# Mutating a nanobody against dihydroneopterin aldolase

The target is dihydroneopterin aldolase from a Verrucomicrobiota bacterium.

Target sequence: MTDSAQPEIHIEQLRVMARIGVSAAERKRQQRLVLNITITPAGDLRDMKDSVERTVDYSLLCREVKSFIGRQSSKLLETLASELASHLLCKFHARRITVEIRKFVLRDAAYASVRVTHSAALD

Starting nanobody, numbered sequentially along the chain: EVQLVESGGGLVQAGGSLRLFCAASGFLSDVPFVAWLRQAPGKRREWVALIYKNGYATYADSVKDRFTISRDNAKNTVSLQMNSLKPEDTAIYFCARVLYGNPDLWGQGTQVTVSS

Folding the sequences together gives this model.
Amino acid sequence: MTDSAQPEIHIEQLRVMARIGVSAAERKRQQRLVLNITITPAGDLRDMKDSVERTVDYSLLCREVKSFIGRQSSKLLETLASELASHLLCKFHARRITVEIRKFVLRDAAYASVRVTHSAALD
Amino acid sequence: EVQLVESGGGLVQAGGSLRLFCAASGFLSDVPFVAWLRQAPGKRREWVALIYKNGYATYADSVKDRFTISRDNAKNTVSLQMNSLKPEDTAIYFCARVLYGNPDLWGQGTQVTVSS
């Protein structure tokens, strides 16, 4: 059985404002980031029921993402992505969370990005 | 290496309150997330509350609006205020460091028993 049988929830191109950057001056202002988030909910396909308790409320997910990011200031995209993924994994009791963050700071590229995946070790 | 020690557990009647404490032996300010988890007899360990280094907190639905997690990085402590306790809150409560979304360091736990 492959992991492709597990449901995934995708939030694509979620726009958020964040204070992010190595310098303190850069972190004093908000920057637009674009996030792609993938959640694999907890649960076994053999245990699935048509139940809202077994899935993720994607509106709540987007709200949690914006709240988490808006309440902090980070130097590195890697740190922000990893800490956001940790938060979401715990909050939504997910089996796996992937967070990609795109930042638009390069003249000759569309964006720079970081992608991190965290998986539940137990439960 | 960081050590975590829970305290404040005990026996309380339904509707009562308890405050749990978690003392860390290292610098808690370097720990992005601290959590309270609980394990009732015969049940799997479950998340109760999670707190980020800046104080942003989230709660399991079953304890939302009844429990409050707080963090004092200067004193290397995390606490859990538990109000309106119910018999189903009976469990061993653990304080844990969380890395990459998973608990990786635990205390020994403190027993909370809520009588009806």

Nothing here is measured in the laboratory: all structures and binding effects are computational predictions.

## Thr58Gln

Introduced into the starting nanobody, our first working design, Thr58Gln produces a large loss in predicted binding. The binder's Thr58, in CDR2, rests against target His87 and Lys91 and hydrogen-bonds to the lysine. With glutamine, no reliable model of the complex emerges. Glutamine can also form hydrogen bonds, but its polar group lies farther from the backbone, so this site probably suits a shorter side chain. We keep Thr58.

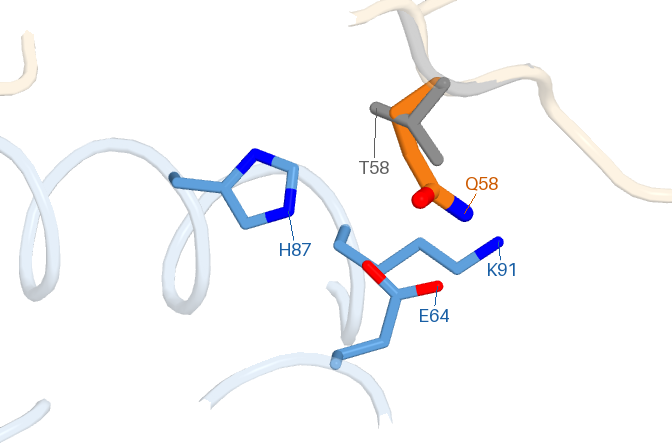
Thr58Gln overlaid on the earlier pose near target Glu64, His87 and Lys91, with the old side chain gray, the new one orange and target residues blue. The close-ups each come from a single predicted structure, whose polar contacts are dashed; some don't hold up in repeat predictions, and the text doesn't count them.

## Lys53Leu and Tyr59Ile

The paired change of Lys53Leu and Tyr59Ile is predicted to hurt binding badly. Both positions lie in CDR2: Lys53 forms a salt bridge with target Glu83, while Tyr59 only grazes target Lys91. The variant cannot be placed on the target with confidence. Leucine has no charge to offer Glu83, which makes it the natural suspect, but we cannot separate the two mutations. Neither is kept.

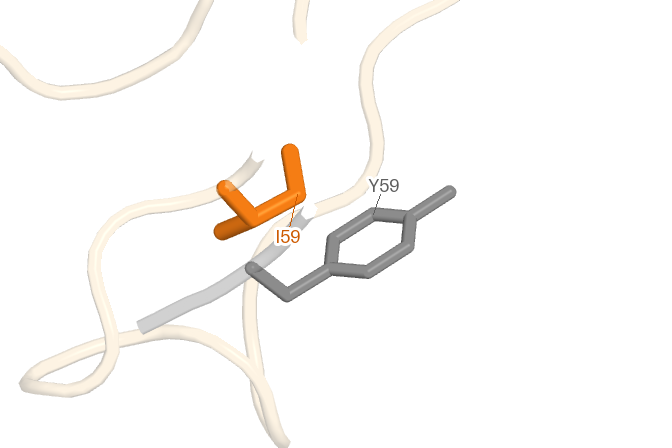
Tyr59Ile, with no target residue close enough to be drawn.

## Leu50Phe

With Leu50Phe, the binder likely ranks below the working design in predicted affinity. Leu50 of CDR2 lies against Cys90 on a target helix. Phenylalanine retains that contact and also reaches His87, while binder Arg44 stops packing against target Asp123. An added contact need not mean a better fit: the rigid ring may crowd a spot that leucine fills comfortably. Leu50 stays.

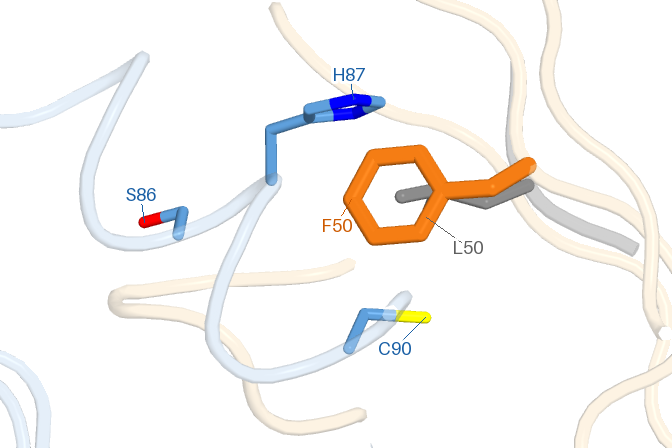
Leu50Phe beside target Ser86, His87 and Cys90.

## Tyr56Val and Gly101Ala

The predicted consequence of Tyr56Val with Gly101Ala is greatly weakened binding. Tyr56 of CDR2 hydrogen-bonds to target Glu64 and lies against Ser67, Phe68, Arg71 and His87. Gly101 of CDR3 uses its backbone to hydrogen-bond to target Ser86. No dependable pose is found for the variant. Valine removes a broad aromatic surface, and alanine adds a methyl group where the backbone comes close to the target. Either could be costly, and both are dropped.

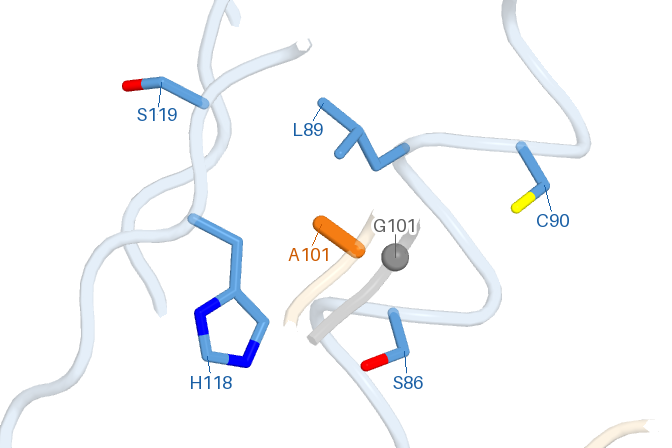
Gly101Ala overlaid on the earlier pose, with target Ser86, Leu89, Cys90, His118 and Ser119.

## Asn54Leu

Predicted affinity for the Asn54Leu variant falls steeply. Asn54 of CDR2 hydrogen-bonds to the backbone of target Arg71, at the end of a helix, and the leucine variant has no trustworthy bound structure. Leucine both removes that bond and brings a bulkier, greasy group to a polar spot. The second effect may be the problem, though this variant alone cannot tell us. The working design is unchanged.

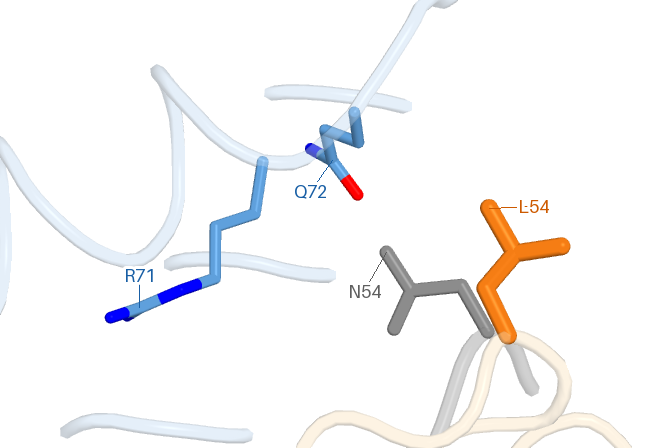
Asn54Leu overlaid on the earlier pose near target Arg71 and Gln72.

## Val98Phe

By prediction, the Val98Phe variant should bind far less tightly than the working design. Val98 of CDR3 only brushes target Cys90, and with phenylalanine the complex is no longer modelled convincingly. So faint a contact does not explain the loss. Perhaps the larger side chain lacks room or distorts CDR3. We retain valine.

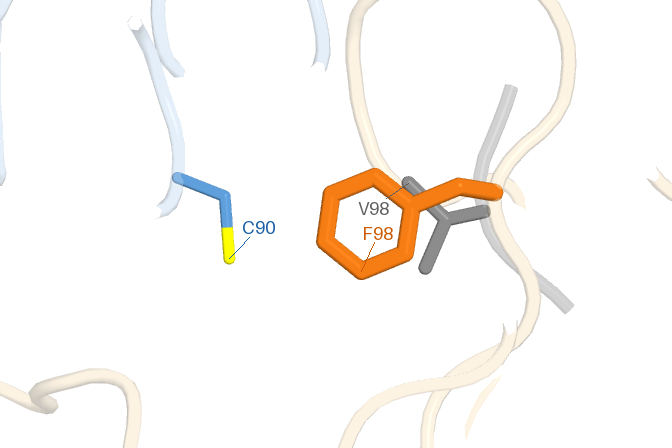
Val98Phe next to target Cys90.

## Tyr100Arg

Introduced into the working design, Tyr100Arg produces a gain in predicted binding. Tyr100 of CDR3 leans on His118 in a target strand, and arginine does the same. Elsewhere, binder Tyr56 now packs against target Glu64, while binder Arg44 loses its packing on Asp123. These small shifts do not clearly account for the gain, and Arg100 forms no salt bridge. A long, flexible, positively charged side chain may simply suit this spot better than a ring. Tyr100Arg joins the working design.

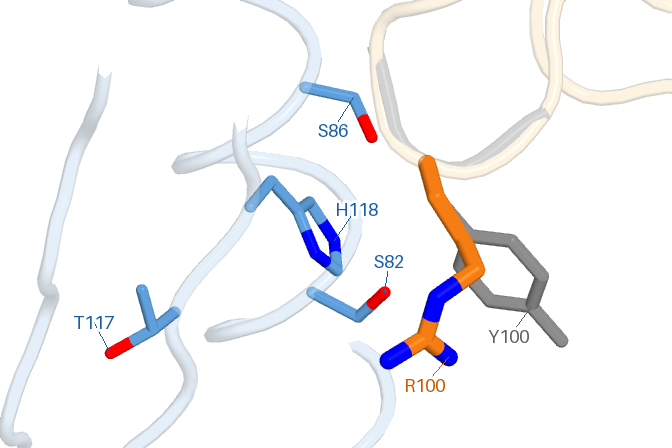
Tyr100Arg with target Ser82, Ser86, Thr117 and His118.

## Tyr56Val

The Tyr56Val change, made alone, is predicted to hurt binding severely. In the working design, Tyr56 hydrogen-bonds to target Glu64 and Ser67 and packs against Glu64, Phe68, Arg71 and His87. Valine keeps only the Arg71 contact, and the binder's framework residue Trp47 also loses touch with target His93.

Tyrosine appears to bridge two target helices while its hydroxyl serves polar partners, and valine is too short and nonpolar for either job. This mutation could therefore explain the earlier result with Gly101Ala, leaving the alanine's own effect unknown. Tyr56 stays.

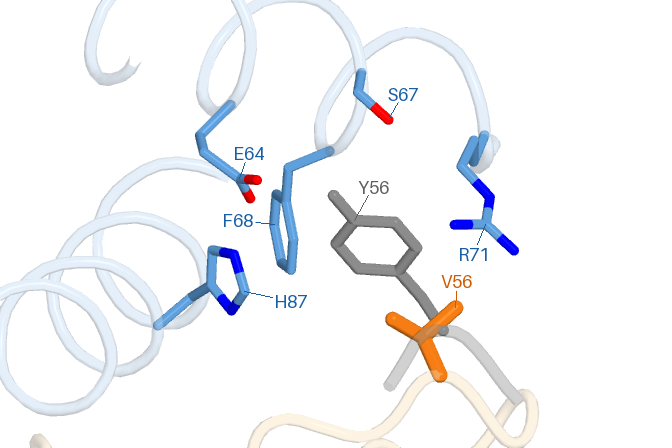
Tyr56Val among target Glu64, Ser67, Phe68, Arg71 and His87.

## Tyr52Phe

With Tyr52Phe, the binder is expected to rank below the working design. Tyr52 of CDR2 packs against target Phe68, Gln72 and Glu83 and hydrogen-bonds to the last two. Phenylalanine still touches Phe68 and Glu83 but makes neither bond, and the nanobody shifts on the target.

In CDR1, Pro32 leaves target Glu83, and Phe33 leaves Phe68 and His87. Binder Trp47, Leu50 and Thr58 find new contacts with target Leu89, Ser86 and His87, respectively, but these apparently do not compensate. Since only a hydroxyl is removed, we infer that a polar group on this ring helps set the pose. The mutation is discarded.

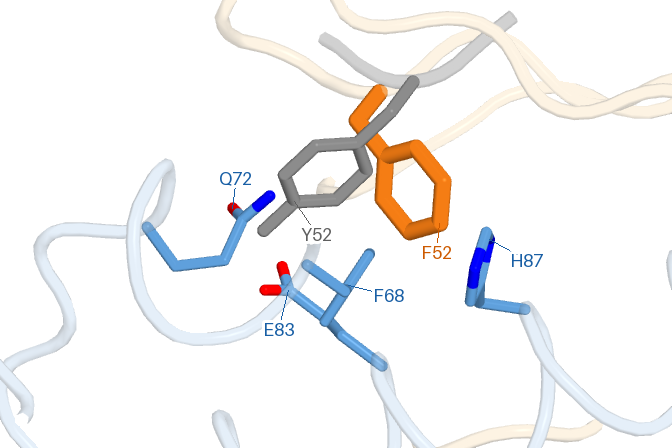
Tyr52Phe with target Phe68, Gln72, Glu83 and His87.

## Tyr52Trp and Tyr56Phe

Combining Tyr52Trp with Tyr56Phe results in much weaker predicted binding, and no credible pose remains. Both tyrosines pack against target Phe68 and make hydrogen bonds, Tyr52 to Gln72 and Glu83, and Tyr56 to Glu64 and Ser67. Tryptophan may be too large at 52, while phenylalanine lacks the hydroxyl at 56. We cannot divide the blame, but keeping both positions aromatic is evidently not enough. Neither mutation goes forward.

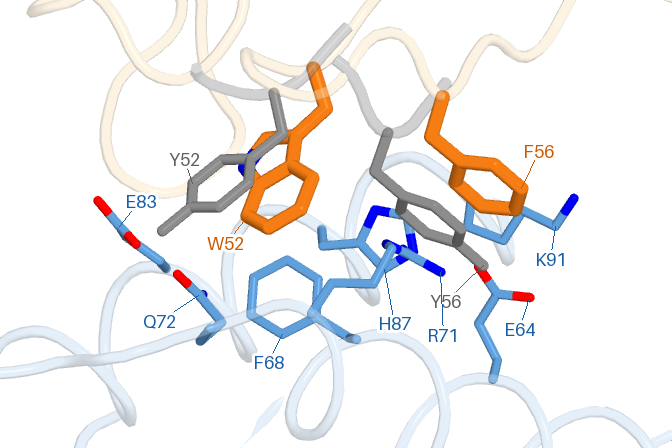
Tyr52Trp and Tyr56Phe with target residues including Glu64, Phe68, Arg71, Gln72, Glu83 and His87.

## Arg100Ser and Asn102Thr

Predicted affinity for the variant carrying Arg100Ser and Asn102Thr drops sharply. In CDR3, Arg100 rests on target His118, while Asn102 hydrogen-bonds to the backbone of target Ser119 and Ala121 and packs against Ala120 and Ala121. The variant yields no reliable complex. Serine may be too short for His118, and threonine lacks the amide that lets asparagine both donate and accept backbone hydrogen bonds. The effects cannot be separated, and we keep neither mutation.

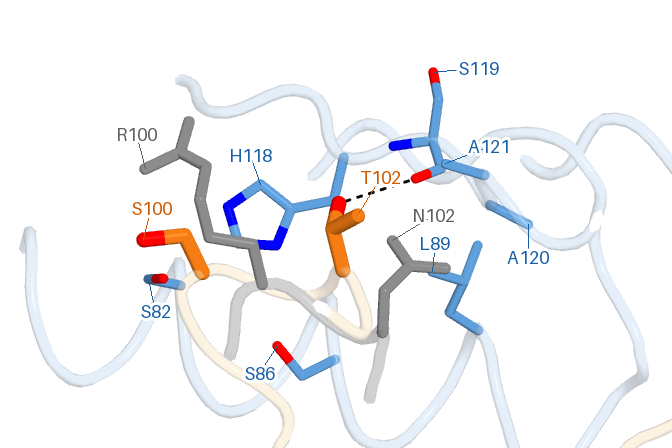
Arg100Ser and Asn102Thr near target residues including Ser86, His118, Ser119, Ala120 and Ala121.

## Tyr52His and Asn54Ser

By prediction, the variant with Tyr52His and Asn54Ser should bind more tightly than the working design. His52 gives up tyrosine's contacts with target Gln72 but still packs against Phe68 and Glu83 and hydrogen-bonds to Glu83. Ser54 loses asparagine's bond to the target Arg71 backbone and only skims Arg71 and Gln72.

Lost contacts do not explain a gain, and neither mutation can claim it alone. Still, histidine keeps the Glu83 bond that phenylalanine cannot make, suggesting that this bond matters more than the one to Gln72. The Arg71 bond is dispensable here, so the trouble with Leu54 is more plausibly its bulk or hydrophobicity. Both mutations enter the working design.

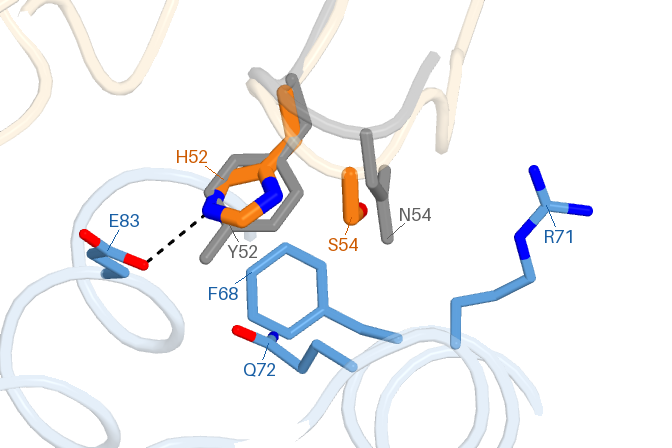
Tyr52His and Asn54Ser with target Phe68, Arg71, Gln72 and Glu83.

## Val98Glu

Introduced into the working design, Val98Glu produces a large loss in predicted binding. Valine makes only glancing contact with target Cys90, yet glutamate, like phenylalanine, leaves the pose unresolved. These replacements differ chemically, but both are larger than valine. That suggests a confined position or one that shapes CDR3, where a charge could carry an extra cost. Val98 remains.

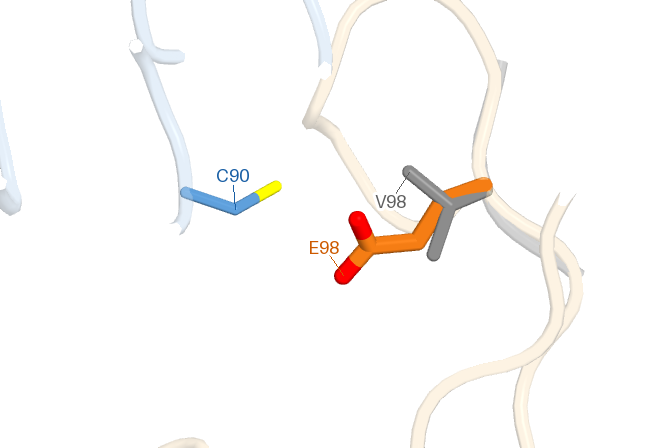
Val98Glu overlaid on the earlier pose beside target Cys90.

## Arg100Gly and Gly101Asn

The double change of Arg100Gly and Gly101Asn is predicted to hurt binding greatly, and no convincing complex is obtained. Glycine at 100 has no side chain to lay against target His118. Asparagine at 101 adds one just where the binder's backbone bonds to target Ser86. Either could disturb the way CDR3 sits, and both are set aside.

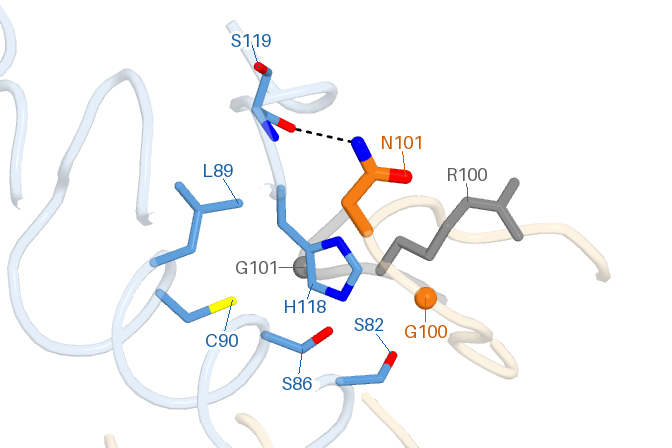
Arg100Gly and Gly101Asn with target residues including Ser86, Leu89, Cys90 and His118.

## Arg100Lys

With Arg100Lys, the binder likely ranks alongside the working design in predicted affinity. Lysine packs against target His118 as arginine does. Both are long, flexible and positively charged, so these shared features probably matter more than arginine's particular guanidinium group. With no clear gain, we keep Arg100.

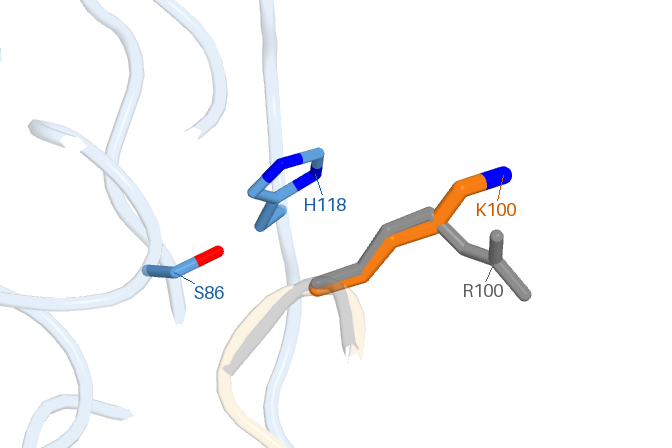
Arg100Lys near target Ser86 and His118.

## His52Lys

The expected consequence of His52Lys is much weaker binding. His52 packs against target Phe68 and Glu83 and hydrogen-bonds to the glutamate, whereas the lysine variant has no dependable pose. Lysine might seem a good partner for Glu83, but it lacks a flat ring to set against Phe68, and binder Lys53 already supplies a positive charge there. The site seems to need ring shape and hydrogen bonding together. His52 stays.

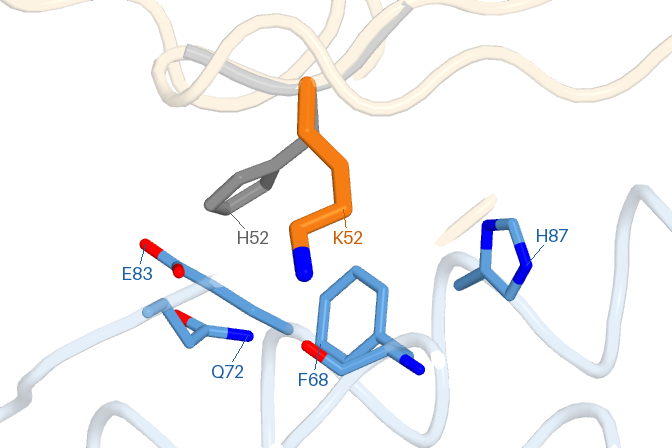
His52Lys overlaid on the earlier pose, with target Phe68, Gln72, Glu83 and His87.

## Tyr59Pro and Gly101Pro

Predicted affinity for the variant with Tyr59Pro and Gly101Pro goes far down. Tyr59 only grazes target Lys91, and Pro59 makes no stable contact. Pro101 packs against target Leu89 and His118 but lacks glycine's backbone bond to Ser86. Their neighbors suffer too: binder Thr58 loses its hydrogen bond to Lys91, and Asn102 loses its bond to Ser119 and its packing on Ala120.

Proline restricts the backbone and has no amide hydrogen to donate, so each mutation may distort its own stretch of chain. Their shares of the loss are unknown, and neither is kept.

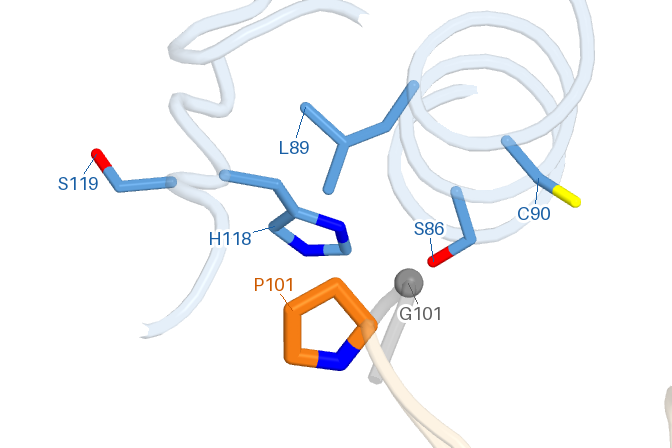
Gly101Pro with target Ser86, Leu89, Cys90, His118 and Ser119.

## What this target wants from a binder

The best design overall carries Tyr52His, Asn54Ser and Tyr100Arg. It is predicted to bind far better than the starting nanobody, although its modelled interface is only moderately confident.

Final sequence: EVQLVESGGGLVQAGGSLRLFCAASGFLSDVPFVAWLRQAPGKRREWVALIHKSGYATYADSVKDRFTISRDNAKNTVSLQMNSLKPEDTAIYFCARVLRGNPDLWGQGTQVTVSS

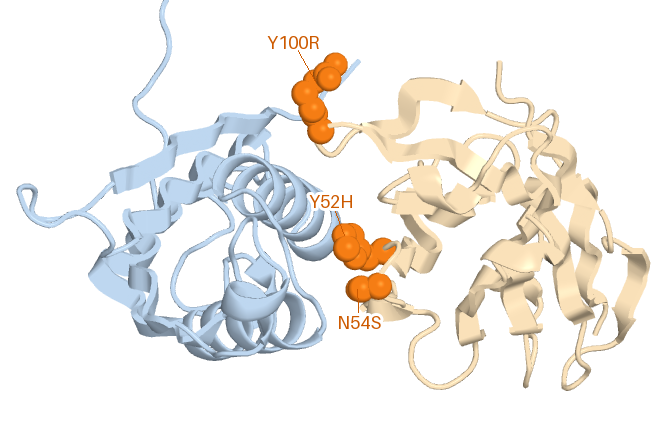
The whole final complex, with the target pale blue, the binder pale orange and the side chains that differ from the start as orange spheres.

The predictions favor a binder whose CDR2 spans the target helices bearing Phe68 and Glu83. Position 56 is best served by tyrosine, with its broad ring and a hydroxyl for target Glu64. Position 52 favors a modestly sized ring that can hydrogen-bond to Glu83, such as histidine or tyrosine, with Lys53 beside it supplying the salt bridge. A small polar residue suits 54, threonine suits 58 against target His87 and Lys91, and leucine suits 50 against Cys90. Binder Pro32, Phe33 and Trp47 add packing, though they are never mutated here.

In CDR3, the predictions favor valine at 98 and arginine or lysine at 100, against target His118. Gly101 and Asn102 bond to target Ser86 and to the backbone of Ser119 and Ala121, and they are prudent to keep, although they are changed only in pairs with other residues.

The predictions argue against more bulk at 50, 54, 58 or 98, a small hydrophobic residue at 56, and a residue at 52 that lacks either the ring or the polar group. Proline at 59 and 101 together is also disfavored. Contacts alone are a poor guide: Phe50 adds one and lowers predicted affinity, while His52 with Ser54 gives some up and raises it.